Scientist: The target is a carboxymuconolactone decarboxylase-like domain-containing protein from Alphaproteobacteria: MAESPRDKGLALFAEIYGEDMARTTREHMESNTAFGAKQTEWTIDFAFGEVWSRDGLERKMRSCAVLGMLIASRAYDEIVYHTRMGLKNGLTRQELEEIFYSAIPYAGFPAAQSAKKAMLEAFAQIDAETARSQPPPR

The starting design is a 67-residue minibinder: SKDEYSPEEKKAGAKEYRAAAKKAIKKARSGGLIVMSKLFFLNESMKYVKKGFIPKKELEKYMKAVQ

The two are predicted to dock like this:
């Protein structure tokens, strides 16, 4: 039986970020009536459920394309986030450095500099999360 | 079952969380907060609620503020 875009989107979201985050996100969307609530729904249903879930391009390769567009658009917060998602999708920090280099001639030095800063911020976030990890109590 | 955290640890955790929430709200008001940052804030906030550091109703208030 074919899954709905919502089901596919939440399943992919859970694969990338974990079941707890996906469950919390679903519950939030189901009760959210705030200004812009549809933006969150379409992020899950459309971006994840209908685009990222497609088989026609590996997720690693799709992350490269998305990062390129976000860098050119100077979308700093999205670059931070998609650096993290890119790593989850199989990009390495070295490959992210190459994406930054590619942005220099095609998005310009200032946009590429902002991308570098955003990537370094994402790495710092991940490193801090790793440092906070600890063994379970015995 | 008993709480894993002392009153002092709960107070420190609540203070830490409220500082992070204030920064998220400020960012939302000044330039918008992207969807994924909002969802990460929600998920991280739930950890503080589960630990008993803040009440769920306080989280609901912050989620409205970061919309």
């Amino acid at each position: 039986m074919a899954e709905s875009p919502r089901d596919k989107g939440l399943a992919l979201f859970a694969e990338i970020y974990g079941e707890d985050m996906a469950r919390t996100t679903r519950e939030h969307m189901e009760s959210n009536t705030a200004f812009g609530a549809k933006q969150t729904e379409w992020t899950i249903d459309f971006a994840f459920g209908e685009v990222w879930s497609r088989d026609g391009l590996e997720r690693k390769m799709r992350s490269c394309a998305v990062l390129g567009m976000l860098i050119a658009s100077r979308a700093y917060d999205e670059i931070v986030y998609h650096t993290r998602m890119g790593l989850k999708n199989g990009l390495t920090r070295q490959e992210l450095e190459e994406i930054f280099y590619s942005a220099i001639p095609y998005a310009g030095f200032p946009a590429a500099q902002s991308a570098k800063k955003a990537m370094l911020e994402a790495f710092a976030q991940i490193d801090a999360e790793t440092a906070r990890s600890q063994p379970p109590p015995r | 079952s008993k709480d894993e955290y002392s009153p002092e640890e709960k107070k420190a955790g609540a203070k830490e969380y409220r500082a992070a929430a204030k920064k998220a709200i400020k960012k939302a008001r000044s330039g918008g907060l992207i969807v994924m940052s909002k969802l990460f804030f929600l998920n991280e906030s739930m950890k503080y609620v589960k630990k008993g550091f803040i009440p769920k109703k306080e989280l609901e208030k912050y989620m409205k503020a970061v919309q």

Where do they meet?

Colleague: On a mostly helical surface. The binder's second helix sets Val35, Met36, Leu39 and Phe40 against a patch that includes the target's Phe13, Tyr17, Met21, Thr40 and Tyr81. The target's acidic Asp77 and Glu78 lie alongside. All the structures and outcomes here come from computation rather than measurement.

Scientist: What does K51N do, in the second helix?

Colleague: It is inferior to the start by the score. Neither lysine nor asparagine keeps a contact with the target, so the interface offers no explanation. Asparagine's lower preference for helices may matter.

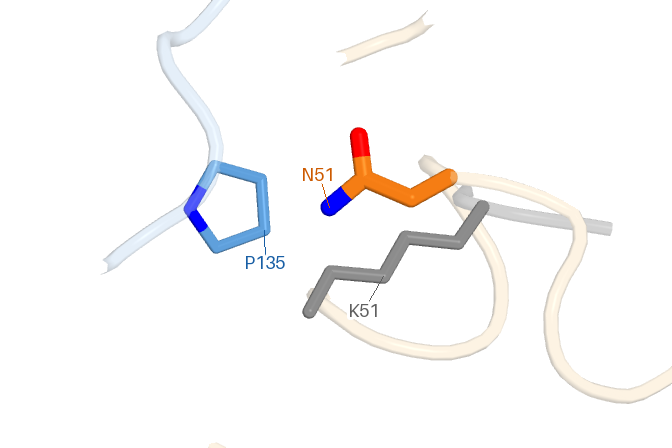
K51N is shown near target Pro135, with the old side chain gray, the new one orange and target residues blue. Dashes in these pictures mark polar contacts in a single prediction; the text counts only contacts that most of the models share.

Scientist: And M36F, in the same helix?

Colleague: It underperforms in silico. Methionine nestles against the target's Phe13, Tyr17 and Tyr81, while the phenylalanine design cannot be placed reliably. A flexible chain probably fits among those rings better than another rigid ring.

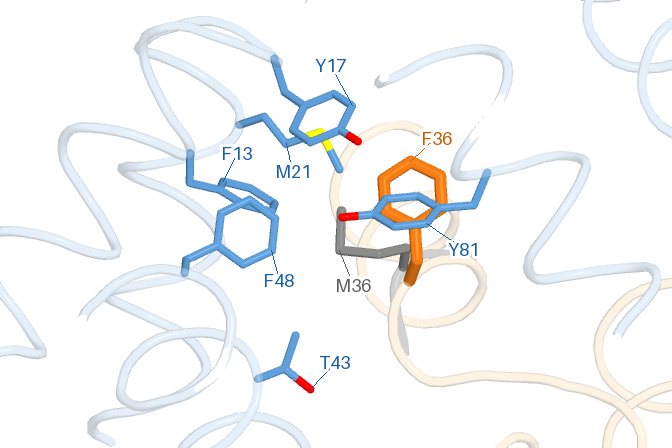
M36F is shown among target Phe13, Tyr17, Phe48 and Tyr81.

Scientist: How about G32D, in the loop before that helix?

Colleague: It is predicted to stabilize the complex and becomes the incumbent. Glycine has no lasting contact, and aspartate only grazes the target's Asp77. Elsewhere, binder Lys38 now rests on target His28 and hydrogen-bonds to it and Thr40, while binder Leu42 leaves target Thr24. The benefit may be indirect, through the way the loop seats the helix.

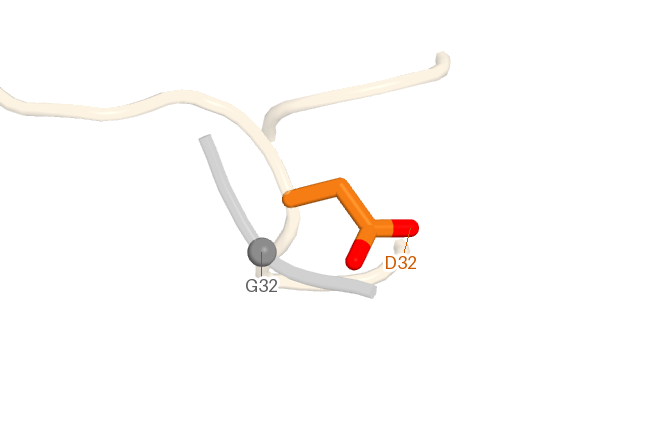
G32D is shown with no target residue close enough to draw.

Scientist: What happens with F40W, in the second helix?

Colleague: It is predicted to be harmless but no improvement, so phenylalanine stays. Phenylalanine lies against the target's Tyr17, Met21 and Tyr81, whereas tryptophan keeps only Met21. Its larger nonpolar surface may compensate.

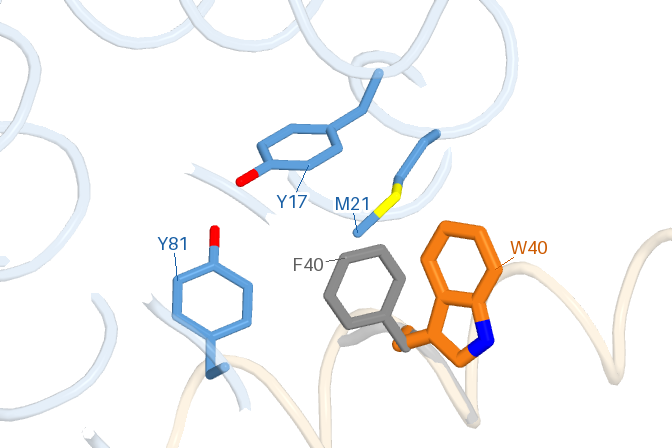
F40W is shown with target Tyr17, Met21 and Tyr81.

Scientist: How does M36R fare?

Colleague: It is predicted to destabilize the complex greatly. In the incumbent, methionine touches the target's Phe13, Tyr17, Phe48 and Tyr81. Arginine keeps the tyrosines and hydrogen-bonds to target Tyr17 and His82, but loses both phenylalanines. Those bonds, and gains elsewhere, probably cannot repay the cost of burying a charge.

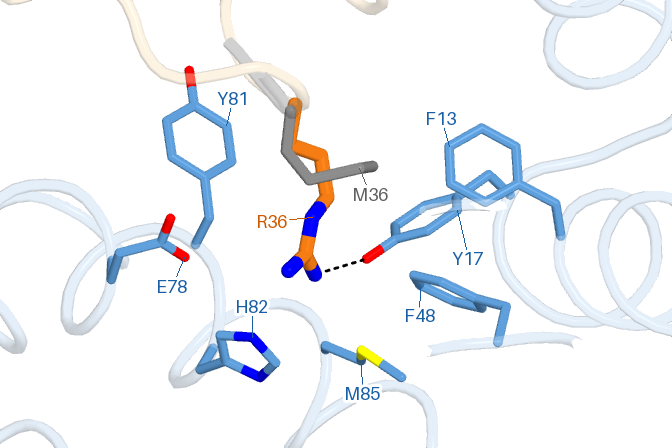
M36R is shown with target Phe13, Tyr17, Phe48, Tyr81 and His82.

Scientist: And E16P, in the first helix?

Colleague: That design is far inferior by the score. Glutamate forms a salt bridge with the target's Arg132, and with proline no dependable binding arrangement emerges. Proline lacks the backbone hydrogen that helical bonding needs, so it may distort the helix.

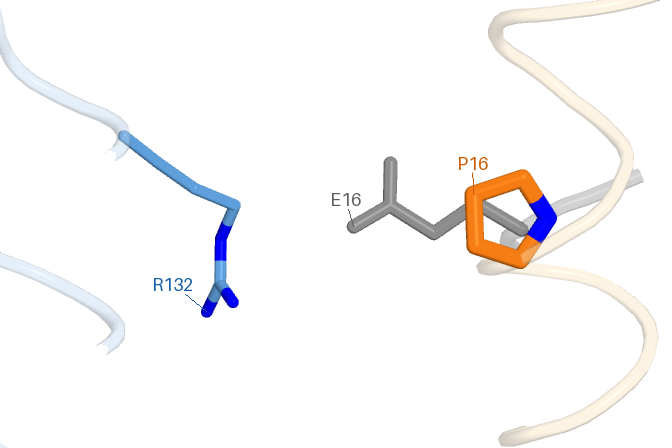
E16P is laid onto the earlier design's pose beside target Arg132.

Scientist: What about F40D?

Colleague: It is predicted to be harmful. The ring's contacts with target Tyr17, Met21 and Tyr81 vanish, and aspartate sits near the target's similarly charged Glu129. Since tryptophan is tolerated, this position seems to want nonpolar bulk.

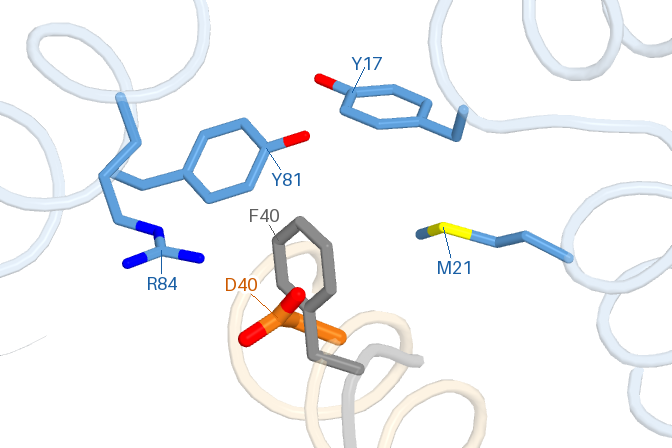
F40D is shown with target Tyr17, Met21, Tyr81 and Arg84.

Scientist: What does the loop substitution I34K do?

Colleague: It underperforms badly in silico. Isoleucine leans on the target's Asp77 and Glu78. Lysine might seem suited to those acids, but it only rests against Asp77, without a salt bridge. Binder Lys27 also loses its bridge to Asp77, and binder Gln67 leaves target Ala34. Shape appears to count for more than charge here.

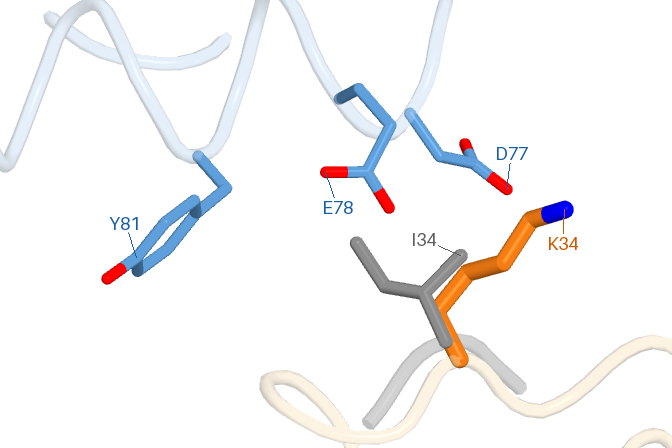
I34K is shown with target Asp77, Glu78 and Tyr81.

Scientist: And L42S, in the second helix?

Colleague: It is predicted to be very harmful. Leucine covers the target's His28, while the serine design has no trustworthy placement. A small polar group probably cannot supply that cover, and it supports a helix less well.

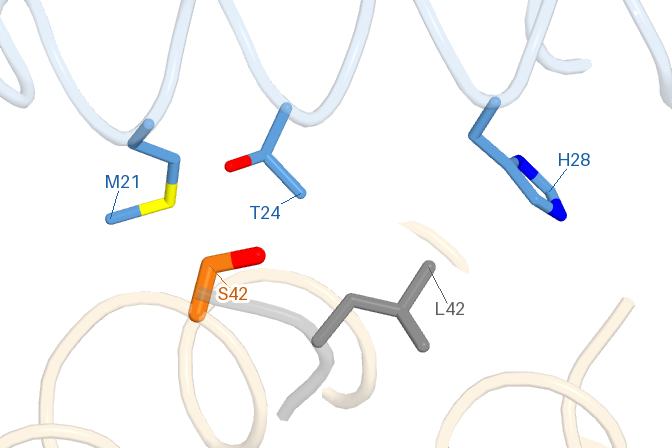
L42S is shown with target Met21, Thr24 and His28.

Scientist: How about K50I, farther along that helix?

Colleague: By the score, it is far inferior. Lysine sits near the target's Arg23, so removing its charge could ease repulsion, yet the isoleucine design's position on the target is uncertain. The contacts don't explain this result.

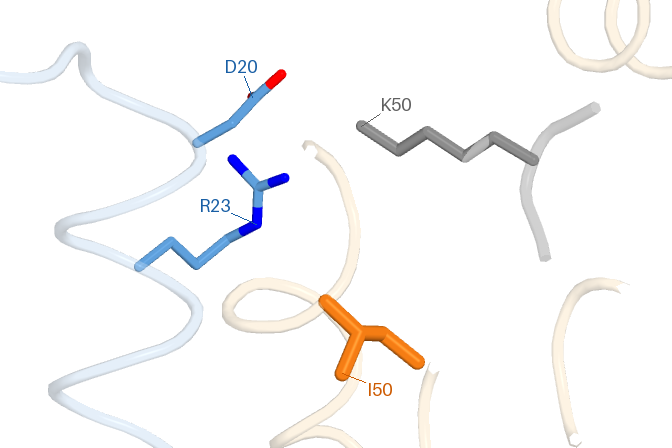
K50I is laid onto the earlier design's pose near target Asp20 and Arg23.

Scientist: What happens with L59A, in the third helix?

Colleague: It outperforms the incumbent in silico and is carried forward with G32D. Neither residue steadily touches the target. Binder Glu16 gains packing against target Arg132, and binder Gln67 moves from target Ala34 to His28. The smaller side chain may let the binder's helices settle differently.

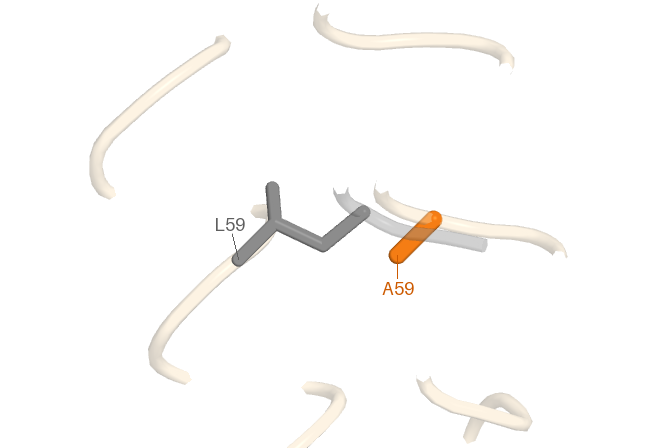
L59A is shown with no target residue near enough to draw.

Scientist: And E16Q?

Colleague: It is about level by the score, so glutamate stays. Glutamine still lies against the target's Arg132 but loses the salt bridge. That suggests the bridge is dispensable, and that proline's problem lies in the backbone.

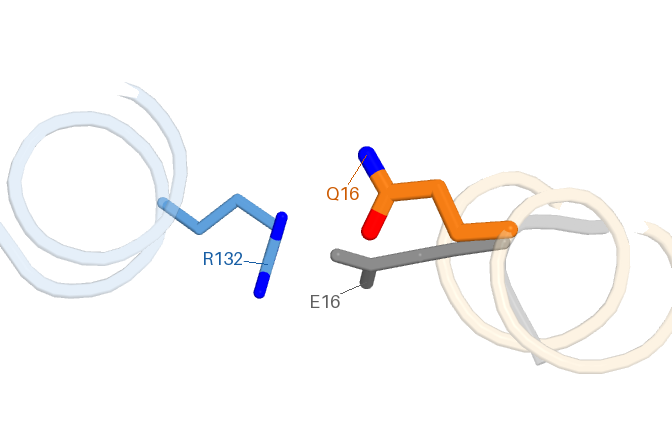
E16Q is shown beside target Arg132.

Scientist: How does L39M fare, in the second helix?

Colleague: It is predicted to destabilize the complex. Leucine fits against the target's Phe13, Thr25 and Thr40. Methionine keeps Thr25 but trades the others for His28. Both are nonpolar, so leucine's branched shape probably matters.

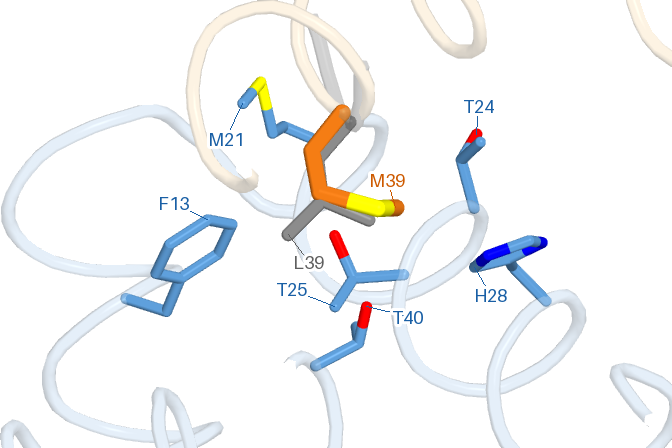
L39M is shown with target Phe13, Thr25, His28 and Thr40.

Scientist: What about L39G?

Colleague: In silico, it underperforms severely. Glycine has no side chain to reach target Phe13, Thr25 and Thr40, and the design finds no convincing fit. It likely leaves a cavity and loosens the helix.

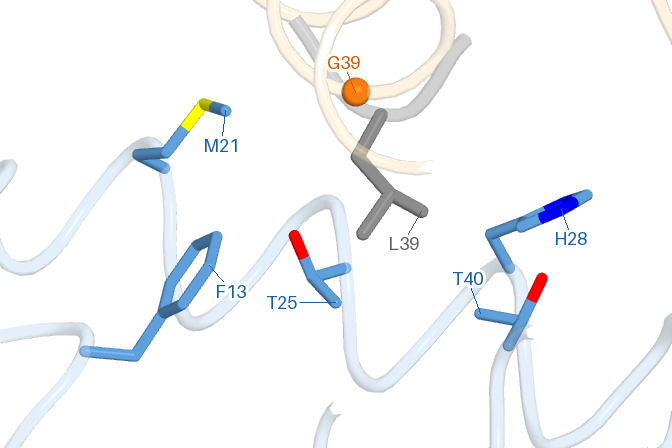
L39G is shown with target Phe13, Met21, Thr25 and Thr40.

Scientist: And M46K, in the same helix?

Colleague: It is predicted to be helpful and joins the incumbent. Methionine only brushes the target's Thr24. Lysine lies against that threonine and forms a salt bridge with target Glu27. Its hydrocarbon stem and charged tip each seem to find a partner.

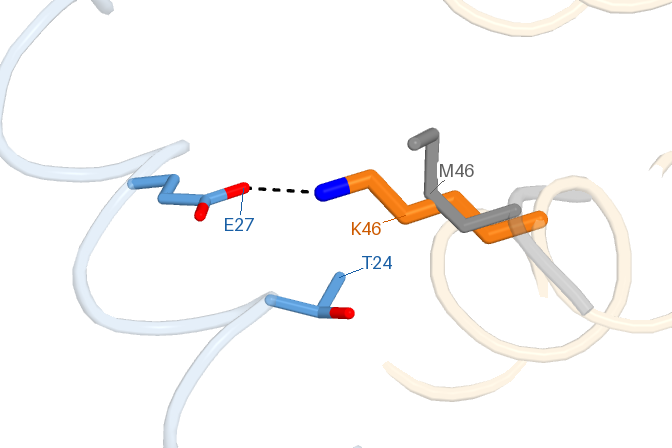
M46K is shown with target Thr24 and Glu27.

Scientist: What does V35A do, early in that helix?

Colleague: It is predicted to destabilize the complex sharply. Valine touches the target's Gln39, Thr40 and Thr43, while alanine reaches only Gln39. Binder Met36 also loses target Phe48, so valine may both fill space and position its neighbor.

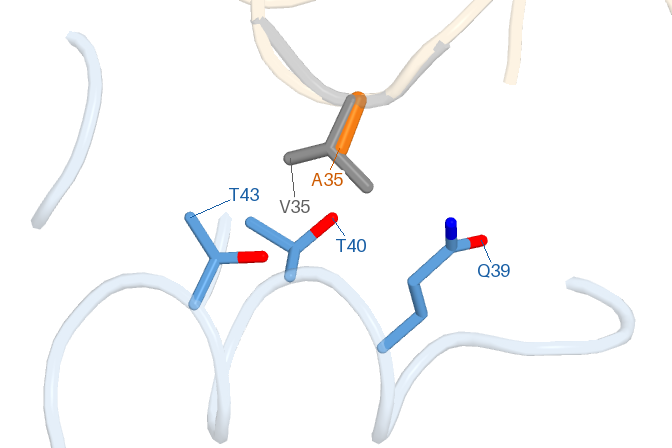
V35A is shown with target Gln39, Thr40 and Thr43.

Scientist: How about L42F?

Colleague: It is predicted to be harmless, without a gain, and leucine is kept. Both residues cover the target's His28, which fits a need for nonpolar bulk that serine lacks. Binder Gln67 regains target Ala34, while binder Asn43 loses packing against target Thr24.

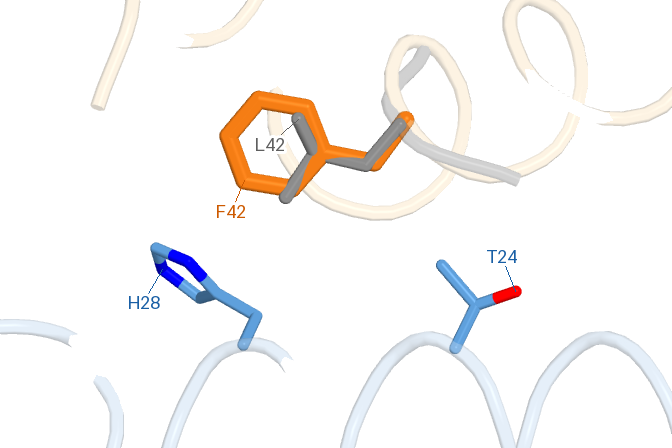
L42F is shown with target Thr24 and His28.

Scientist: And K38H, also in the second helix?

Colleague: It roughly ties the incumbent in silico, so lysine stays. Lysine rests on the target's His28 and hydrogen-bonds to it and Thr40, whereas histidine merely skims His28. Those bonds may add little, perhaps because water competes for them.

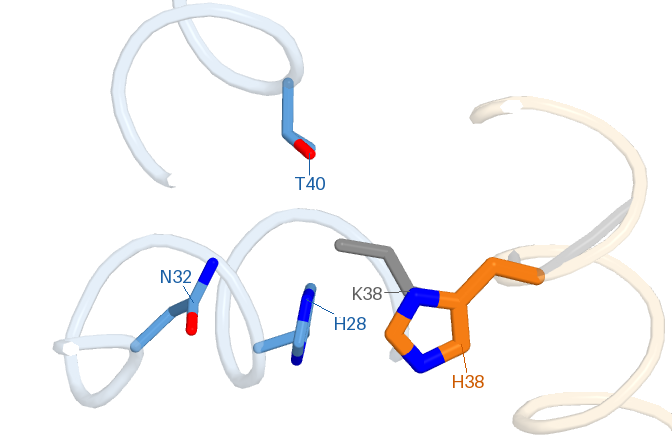
K38H is shown with target His28, Asn32 and Thr40.

Scientist: Which design is best overall?

Colleague: G32D+M46K+L59A, which is far superior to the start by the score and has a confidently predicted interface: SKDEYSPEEKKAGAKEYRAAAKKAIKKARSGDLIVMSKLFFLNESKKYVKKGFIPKKEAEKYMKAVQ

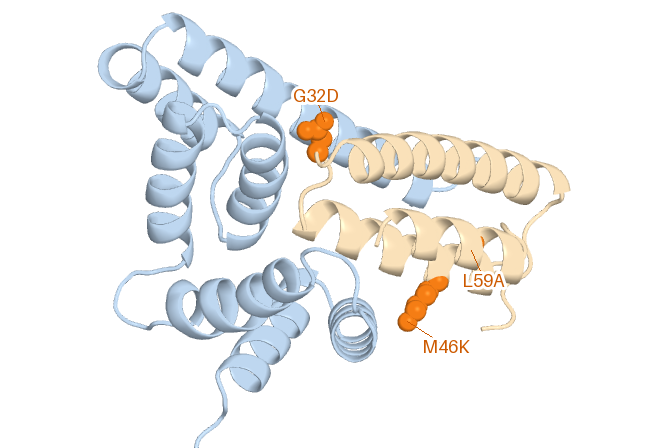
The final complex shows the target in pale blue, the binder in pale orange and the side chains that differ from the start as orange spheres.

Scientist: So what does this target want from a binder?

Colleague: The predictions favor a closely fitted nonpolar face on the binder's second helix. That means flexible Met36 among the target's aromatic rings, branched Val35 and Leu39 against its threonines, an aromatic residue at binder position 40, and leucine or phenylalanine at 42. In the binder's loop they favor Ile34, even beside the target's acids.

At the edge, they favor binder Lys46 paired with target Glu27, while the polar bonds of binder Glu16 and Lys38 look optional. Binder Asp32 and Ala59 appear to help indirectly, and Lys50 and Lys51 are preferred to the replacements tried. The predictions argue against charge at binder positions 34, 36 and 40, small side chains at 35, 39 and 42, a rigid ring at 36, methionine at 39, and proline at 16.